Client: The target is a GNAT family protein from actinomycetes, possibly just one domain of it, and the binder is a 66-residue minibinder.

Target sequence: MFAIALTDDAELRPLQPWHADEFLANLDRCREHIAPWVGASFVATDAESARRVLQAYADRWARDDGGIWGIWQGGTLVGGVLLVSLSTARGVCEAGCWLEADAQGQGLVTRAARIVVDWAVRERGIHRVEWVTRAGNERSIAVARRLGMRRDGVLRGAAPVPEGRADMEVWSVLAPEWTA

Starting binder: MKEKLTDEEVEEKIQEQFKKIKEAETKEDLDEIKRDLHDLIDRAPDNLPPYVLHYVVAAYLAKISQ

Structure prediction before any mutation:
Amino acid sequence: MFAIALTDDAELRPLQPWHADEFLANLDRCREHIAPWVGASFVATDAESARRVLQAYADRWARDDGGIWGIWQGGTLVGGVLLVSLSTARGVCEAGCWLEADAQGQGLVTRAARIVVDWAVRERGIHRVEWVTRAGNERSIAVARRLGMRRDGVLRGAAPVPEGRADMEVWSVLAPEWTA
Amino acid sequence: MKEKLTDEEVEEKIQEQFKKIKEAETKEDLDEIKRDLHDLIDRAPDNLPPYVLHYVVAAYLAKISQ
């Protein structure tokens, strides 16, 4: 698998089950920072569970229904991009990302997400790319805006949270709009 | 092959885990929550929106980072 340059010292590569140690180390550095960004599949608190998460995404890749890519800076895993879902039959996918705090401010996740979304639209024929995030997650919303997405709406009270229920914002970009 | 949960059962288990996470004090408590969350994820219905489980997992991850 080939790496795709993001900057002079950072690259995007598929994240595989054999990266479990690097994945765990990345998550251990930033669990509190990435919790708002990531979903249930990121219950990775030891090497075995880290490998299971990555194996689950490898299996989804083989079924053509998802994927996960690592952002590597200076040889260290600092974040990633994922296709939470992928359906070429329906022409729709959902993208997401995470990035540790020390790597923020360099446009890495936006650059990485642009590559993955561009591939989905141009190579896989995806018509609609979704980005679903909690209302008030300003950093996630900012990534969606930089990708040229528009807010489709708010799913009021859609997600259970410790304090009750949270609103989810749905952002999207359509293939005719995509200009990567 | 594990039996899948209904939507109602998922919601009930999420609320139970929020309470367990809030009340957890020991490594044993956290290990139990971890096992319960893995089971919940494995048994979640195929059509469950991904964000339904996000924040119970996020609460657990925040708890273990303290």
């Amino acid at each position: 698998m080939f790496a795709i340059a993001l900057t002079d010292d950072a690259e995007l590569r598929p994240l595989q089950p054999w990266h479990a140690d690097e994945f765990l180390a990345n998550l251990d550095r930033c669990r509190e920072h990435i919790a708002p960004w990531v979903g249930a599949s990121f219950v990775a608190t030891d090497a075995e569970s880290a490998r299971r998460v990555l194996q689950a995404y490898a299996d989804r890749w083989a079924r053509d229904d998802g994927g996960i890519w690592g952002i590597w800076q200076g040889g260290t895993l600092v974040g990633g991009v994922l296709l939470v879902s992928l359906s070429t039959a329906r022409g729709v996918c959902e993208a997401g990302c995470w990035l540790e705090a020390d790597a923020q401010g360099q446009g890495l996740v936006t650059r990485a997400a642009r590559i993955v979304v561009d591939w989905a639209v141009r190579e896989r024929g995806i018509h609609r790319v979704e980005w679903v995030t909690r209302a008030g997650n300003e950093r996630s919303i900012a990534v969606a805006r930089r990708l040229g997405m528009r807010r489709d709406g708010v799913l009021r009270g859609a997600a259970p949270v410790p304090e009750g229920r949270a609103d989810m914002e749905v952002w999207s970009v359509l293939a005719p709009e995509w200009t990567a | 092959m594990k039996e899948k949960l209904t939507d109602e059962e998922v919601e009930e288990k999420i609320q139970e885990q929020f309470k367990k996470i809030k009340e957890a004090e020991t490594k044993e408590d956290l290990d139990e929550i971890k096992r319960d969350l893995h089971d919940l994820i494995d048994r979640a219905p195929d059509n469950l929106p991904p964000y339904v489980l996000h924040y119970v997992v996020a609460a657990y991850l925040a708890k273990i980072s303290q």

Where does the binder sit?

Consultant: Mainly against two target loops, one around A35 to D46 and the other from A158 to R165, with nearby strand residues such as V132, R134 and M168. Binder helix 1 meets the second loop, helix 2 meets the first, and helix 3 reaches both. Every structure and outcome here is computed, and nothing is measured.

Client: Each round is compared with the best design so far, the parent sequence. We begin with S65A in helix 3, where the serine only grazes target R31 and E32.

Consultant: Predicted binding is essentially unchanged, so the parent stays. The alanine rests against E32, but this contact at the rim seems to add little.

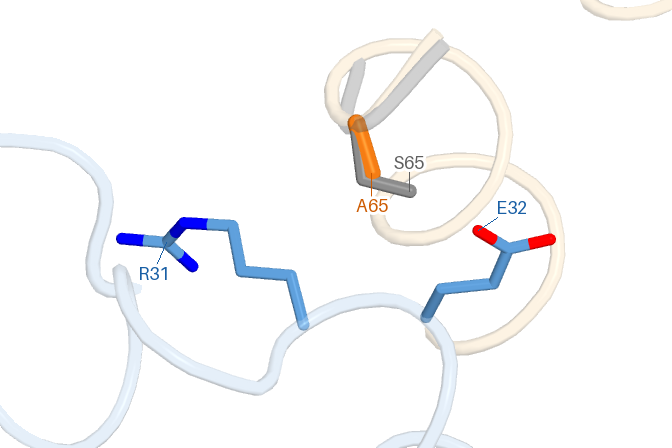
S65A beside target R31 and E32, with the old side chain gray, the new one orange and target residues blue. Each close-up shows one of several predicted models, with close polar atoms joined by dashes; the text counts only contacts that most of the models share.

Client: What about K34M in helix 2? The lysine has a hydrogen bond to target T45 and a salt bridge with D46.

Consultant: It comes out level in the prediction and is not kept. Methionine gives up both polar interactions and lies against T45, while binder H54 gains a hydrogen bond to the backbone of target P36. The salt bridge appears dispensable, perhaps because water competes for those charges.

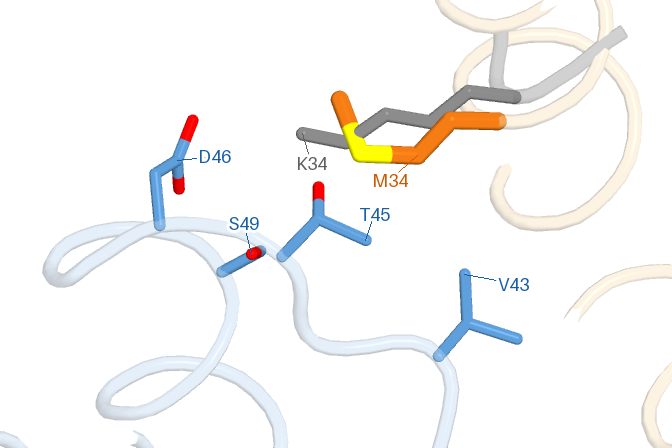
K34M with target V43, T45, D46 and S49.

Client: V52 in helix 3 sits against target P160. How does V52R fare?

Consultant: It is predicted to weaken binding greatly and is dropped. No reliable pose emerges, so there are no new contacts to read. A long, charged side chain probably fits poorly where a compact hydrocarbon meets the proline ring.

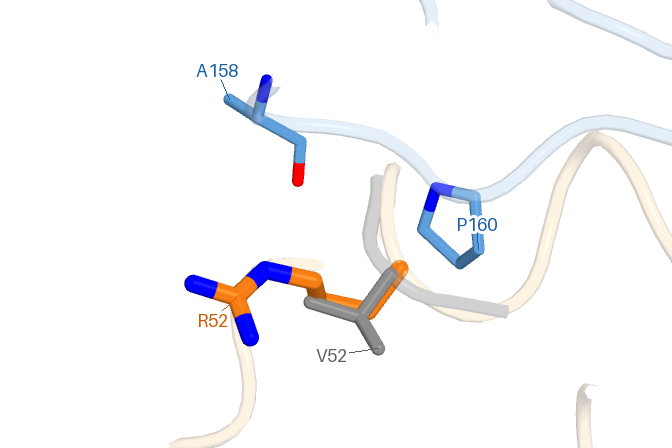
V52R near target A158 and P160.

Client: Take Q15R with F18M, both in helix 1. Q15 only brushes target P160, while F18 lies against P160, V161 and P162.

Consultant: The pair underperforms badly in silico, and the parent stands. The binder's placement becomes uncertain. Losing an aromatic ring from that nonpolar stretch could be costly, but this round cannot separate the two substitutions.

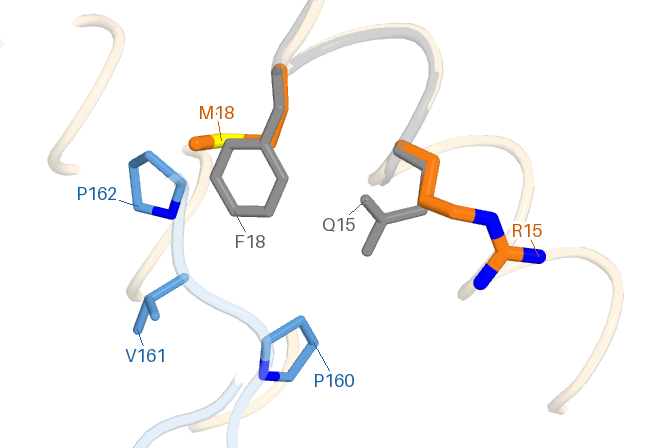
Q15R and F18M, laid onto the parent's pose, with target P160, V161 and P162.

Client: And Q15Y with H54E? Q15 has that faint touch on target P160, and H54 in helix 3 rests on G39.

Consultant: Together they are predicted to strengthen binding, and this becomes the parent sequence. Y15 covers target P160 and G164 and hydrogen-bonds to the G164 backbone. E54 lies against target P36 and W37, and binder E11 now reaches P160, though I41 and V57 lose touch with target V43. Tyrosine plausibly suits this loop by offering both a ring and a hydroxyl, but either substitution could account for the gain.

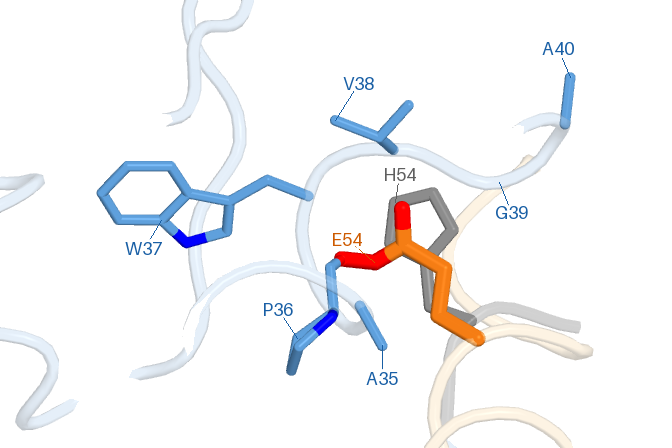
H54E beside the target loop from A35 to A40.

Client: Next is D29E with V52P. D29 in helix 2 has no lasting contact with the target, and V52 touches P160.

Consultant: These are predicted to destabilize the complex severely, so neither is kept. There is no dependable pose. Proline is the likelier cause, since it lacks the backbone NH for helical hydrogen bonding and could distort helix 3, but it is not tested alone.

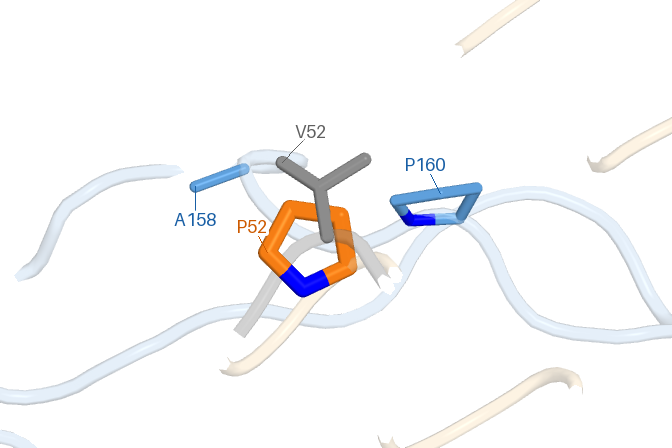
V52P near target A158 and P160.

Client: What happens with E11W and Y55D? E11 in helix 1 touches target P160 and forms a salt bridge with R165. Y55 in helix 3 contacts R134, A159, V161 and M168.

Consultant: The prediction shows no real difference, and the parent stays. W11 spreads over target A158, A159, P160 and R165. D55 keeps the V161 contact and forms a salt bridge with R134, as does binder E54. Meanwhile Y15 loses its packing against target G164, and Y51 against L155. The new interactions may offset the lost tyrosine ring, so neither substitution can be called neutral alone.

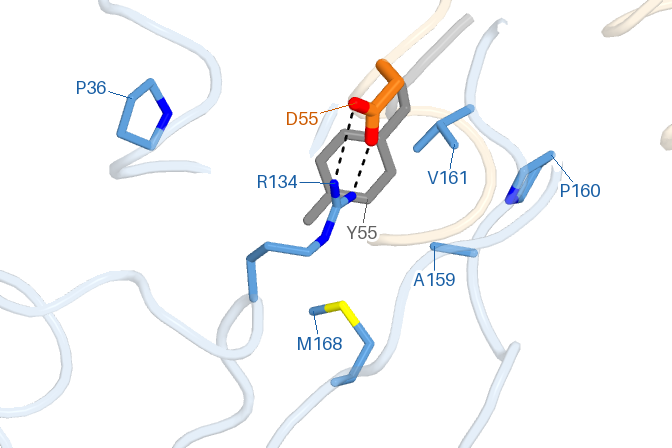
Y55D with target R134, A159, V161 and M168.

Client: Consider Y51F with Y55W. Y51, also in helix 3, nestles among target V132, L155, A158, A159 and M168, and Y55 has the contacts just described.

Consultant: This variant comes out far behind in the prediction and is set aside. Both new rings touch the same target residues as before, so the contacts do not explain the loss. The missing hydroxyls or tryptophan's bulk might matter.

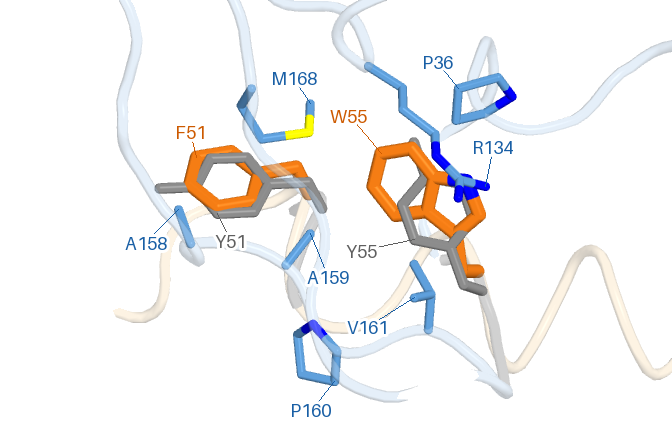
Y51F and Y55W with target R134, A158, A159, V161 and M168.

Client: I14 in helix 1 leans on target P160. What does I14F do?

Consultant: A large drop in binding is predicted, so isoleucine stays. F14 still touches P160, and binder H38 gains a hydrogen bond to target R52. However, Y15 loses its packing against target G164, Y51 against L155, and E54 against P36. The larger ring may nudge the binder out of its close fit.

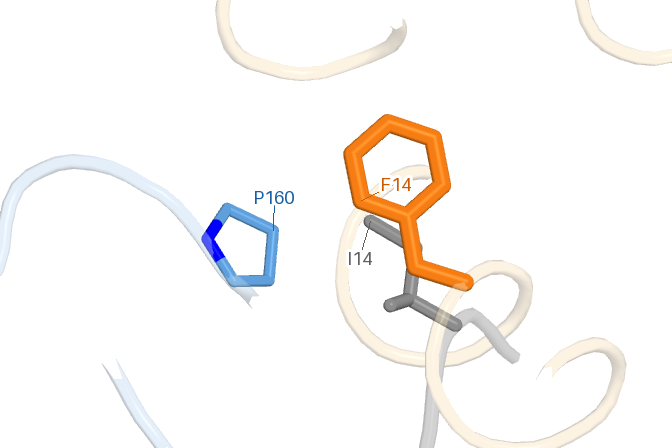
I14F against target P160.

Client: How about F18M alone, replacing the ring that lies along target P160, V161 and P162?

Consultant: It underperforms by a wide margin in silico and is discarded. Methionine reaches the same residues, so the contacts alone give no explanation. A flat, rigid ring probably matches the prolines better than a flexible chain does. This substitution could also have been enough to cause the earlier loss alongside Q15R.

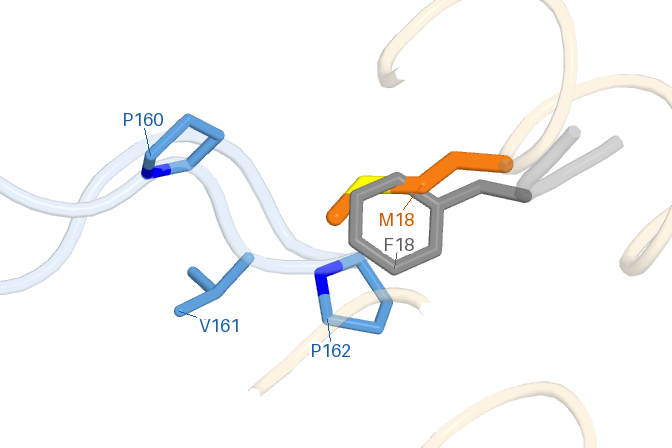
F18M with target P160, V161 and P162.

Client: And V52L, again at the valine touching target P160?

Consultant: Leucine is predicted to weaken binding, though less drastically than the other variants here, and valine stays. L52 keeps the P160 contact and binder Y15 gains a hydrogen bond to target R165, but E11 loses touch with P160. Taken together, the variants suggest a tight space that needs a small nonpolar residue and an undistorted helix.

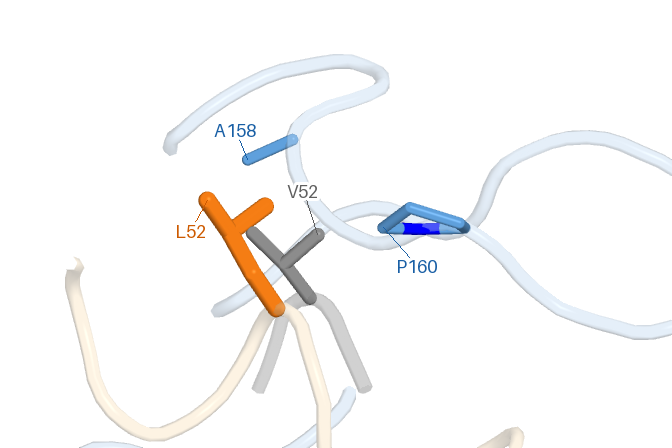
V52L near target A158 and P160.

Client: Now E54H with V57Y, both in helix 3. E54 rests on target P36 and W37, and V57 on F42.

Consultant: Predicted stability is about the same, so the parent is retained. H54 lies against target V38 and hydrogen-bonds to its backbone, Y57 meets V43, and binder A58 picks up A35. This loop seems to accept different partners. Histidine's return without a net cost hints that Q15Y drives the earlier gain, although V57Y could be masking a loss.

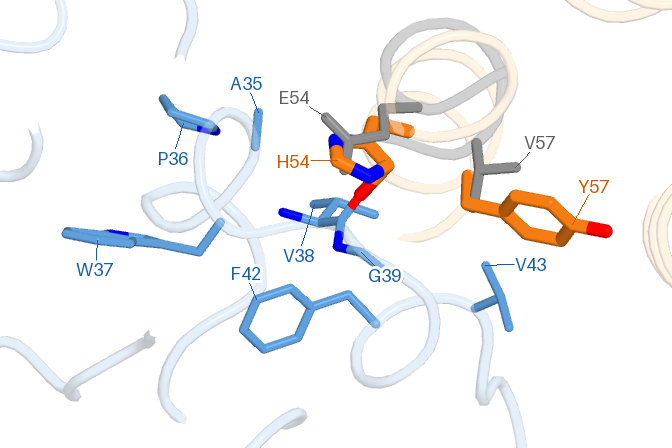
E54H and V57Y with target P36, W37, V38, F42 and V43.

Client: L61, further along helix 3, contacts target R31 and F42. What about L61Q?

Consultant: It is predicted to stabilize the complex and becomes the new parent. Q61 packs against target R31 and I34 and hydrogen-bonds to both R31 and the F42 backbone. Binder E54 also trades its P36 contact for a hydrogen bond to the backbone of target G39. Glutamine probably suits this spot because its amide can both accept and donate hydrogen bonds, which leucine's side chain cannot.

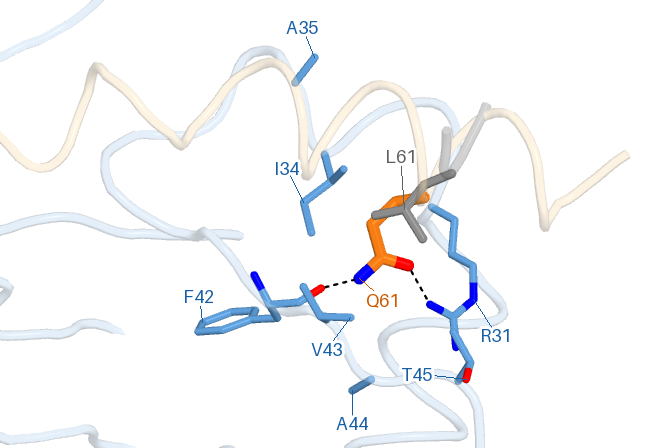
L61Q with target R31, I34 and F42.

Client: What of Y55K, replacing the tyrosine against target R134, A159, V161 and M168?

Consultant: The prediction puts it far behind, and it is not adopted. The binder has no trustworthy pose. Lysine removes the ring and would bring a positive charge near R134, so repulsion is a reasonable guess, consistent with aspartate being tolerated alongside E11W.

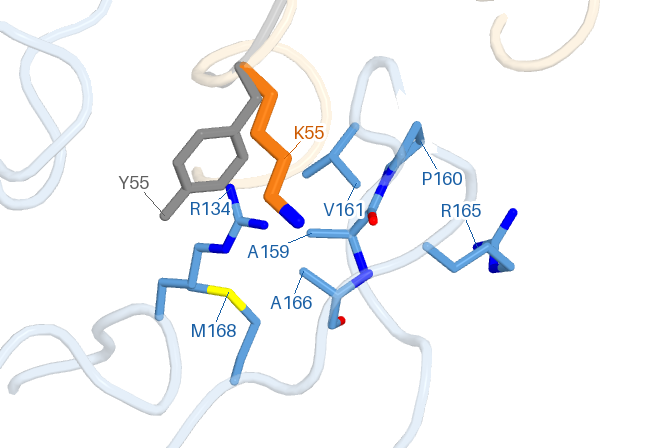
Y55K, laid onto the parent's pose, with target R134, A159, V161 and M168.

Client: Then E11Y with Y51I. E11 pairs with target R165, and Y51 sits among V132, L155, A158, A159 and M168.

Consultant: The combination is predicted to weaken binding sharply, leaving the parent in place. No convincing pose is found. Isoleucine may be too short to fill the tyrosine's space, and position 11 accepts a large aromatic in another pair, but the blame cannot be assigned firmly.

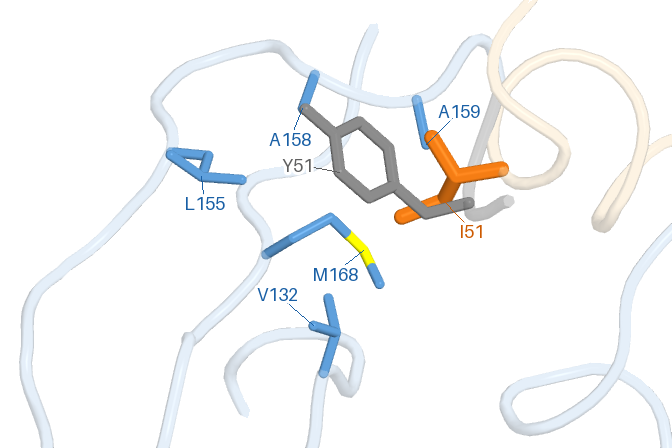
Y51I with target V132, L155, A158, A159 and M168.

Client: Which design is best overall?

Consultant: The one carrying Q15Y, H54E and L61Q. It comes out ahead of the starting binder in the prediction, and its interface is modelled with confidence.

Final binder: MKEKLTDEEVEEKIYEQFKKIKEAETKEDLDEIKRDLHDLIDRAPDNLPPYVLEYVVAAYQAKISQ

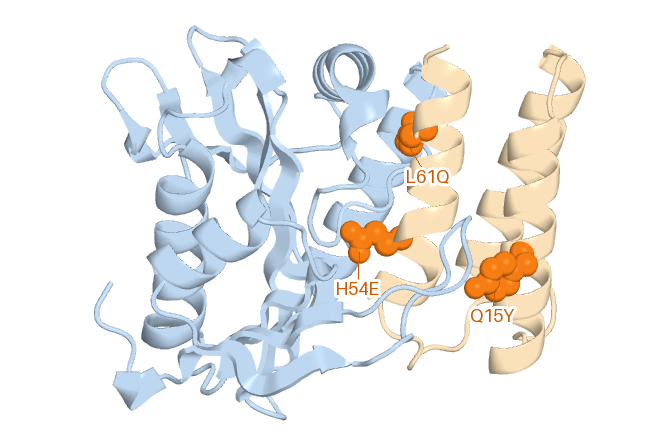
The whole final complex, with the target pale blue, the binder pale orange and side chains that differ from the start as orange spheres.

Client: So what does this target want from a binder?

Consultant: The predictions favor a closely fitted, largely nonpolar surface around target P160 to P162: isoleucine at binder position 14, phenylalanine at 18 and a compact valine at 52. They favor tyrosine at 15, reaching the target G164 backbone, and keeping the tyrosines at 51 and 55 against the patch around target A159 and M168, though the evidence for these comes mostly from paired substitutions. At 61 they favor glutamine, which bonds to target R31 and the F42 backbone.

Binder positions 34 and 65 look more forgiving, as may 54 and 57. The predictions argue against extra bulk at 14 or 52, methionine at 18, a positive charge at 52 or 55, and probably proline at 52.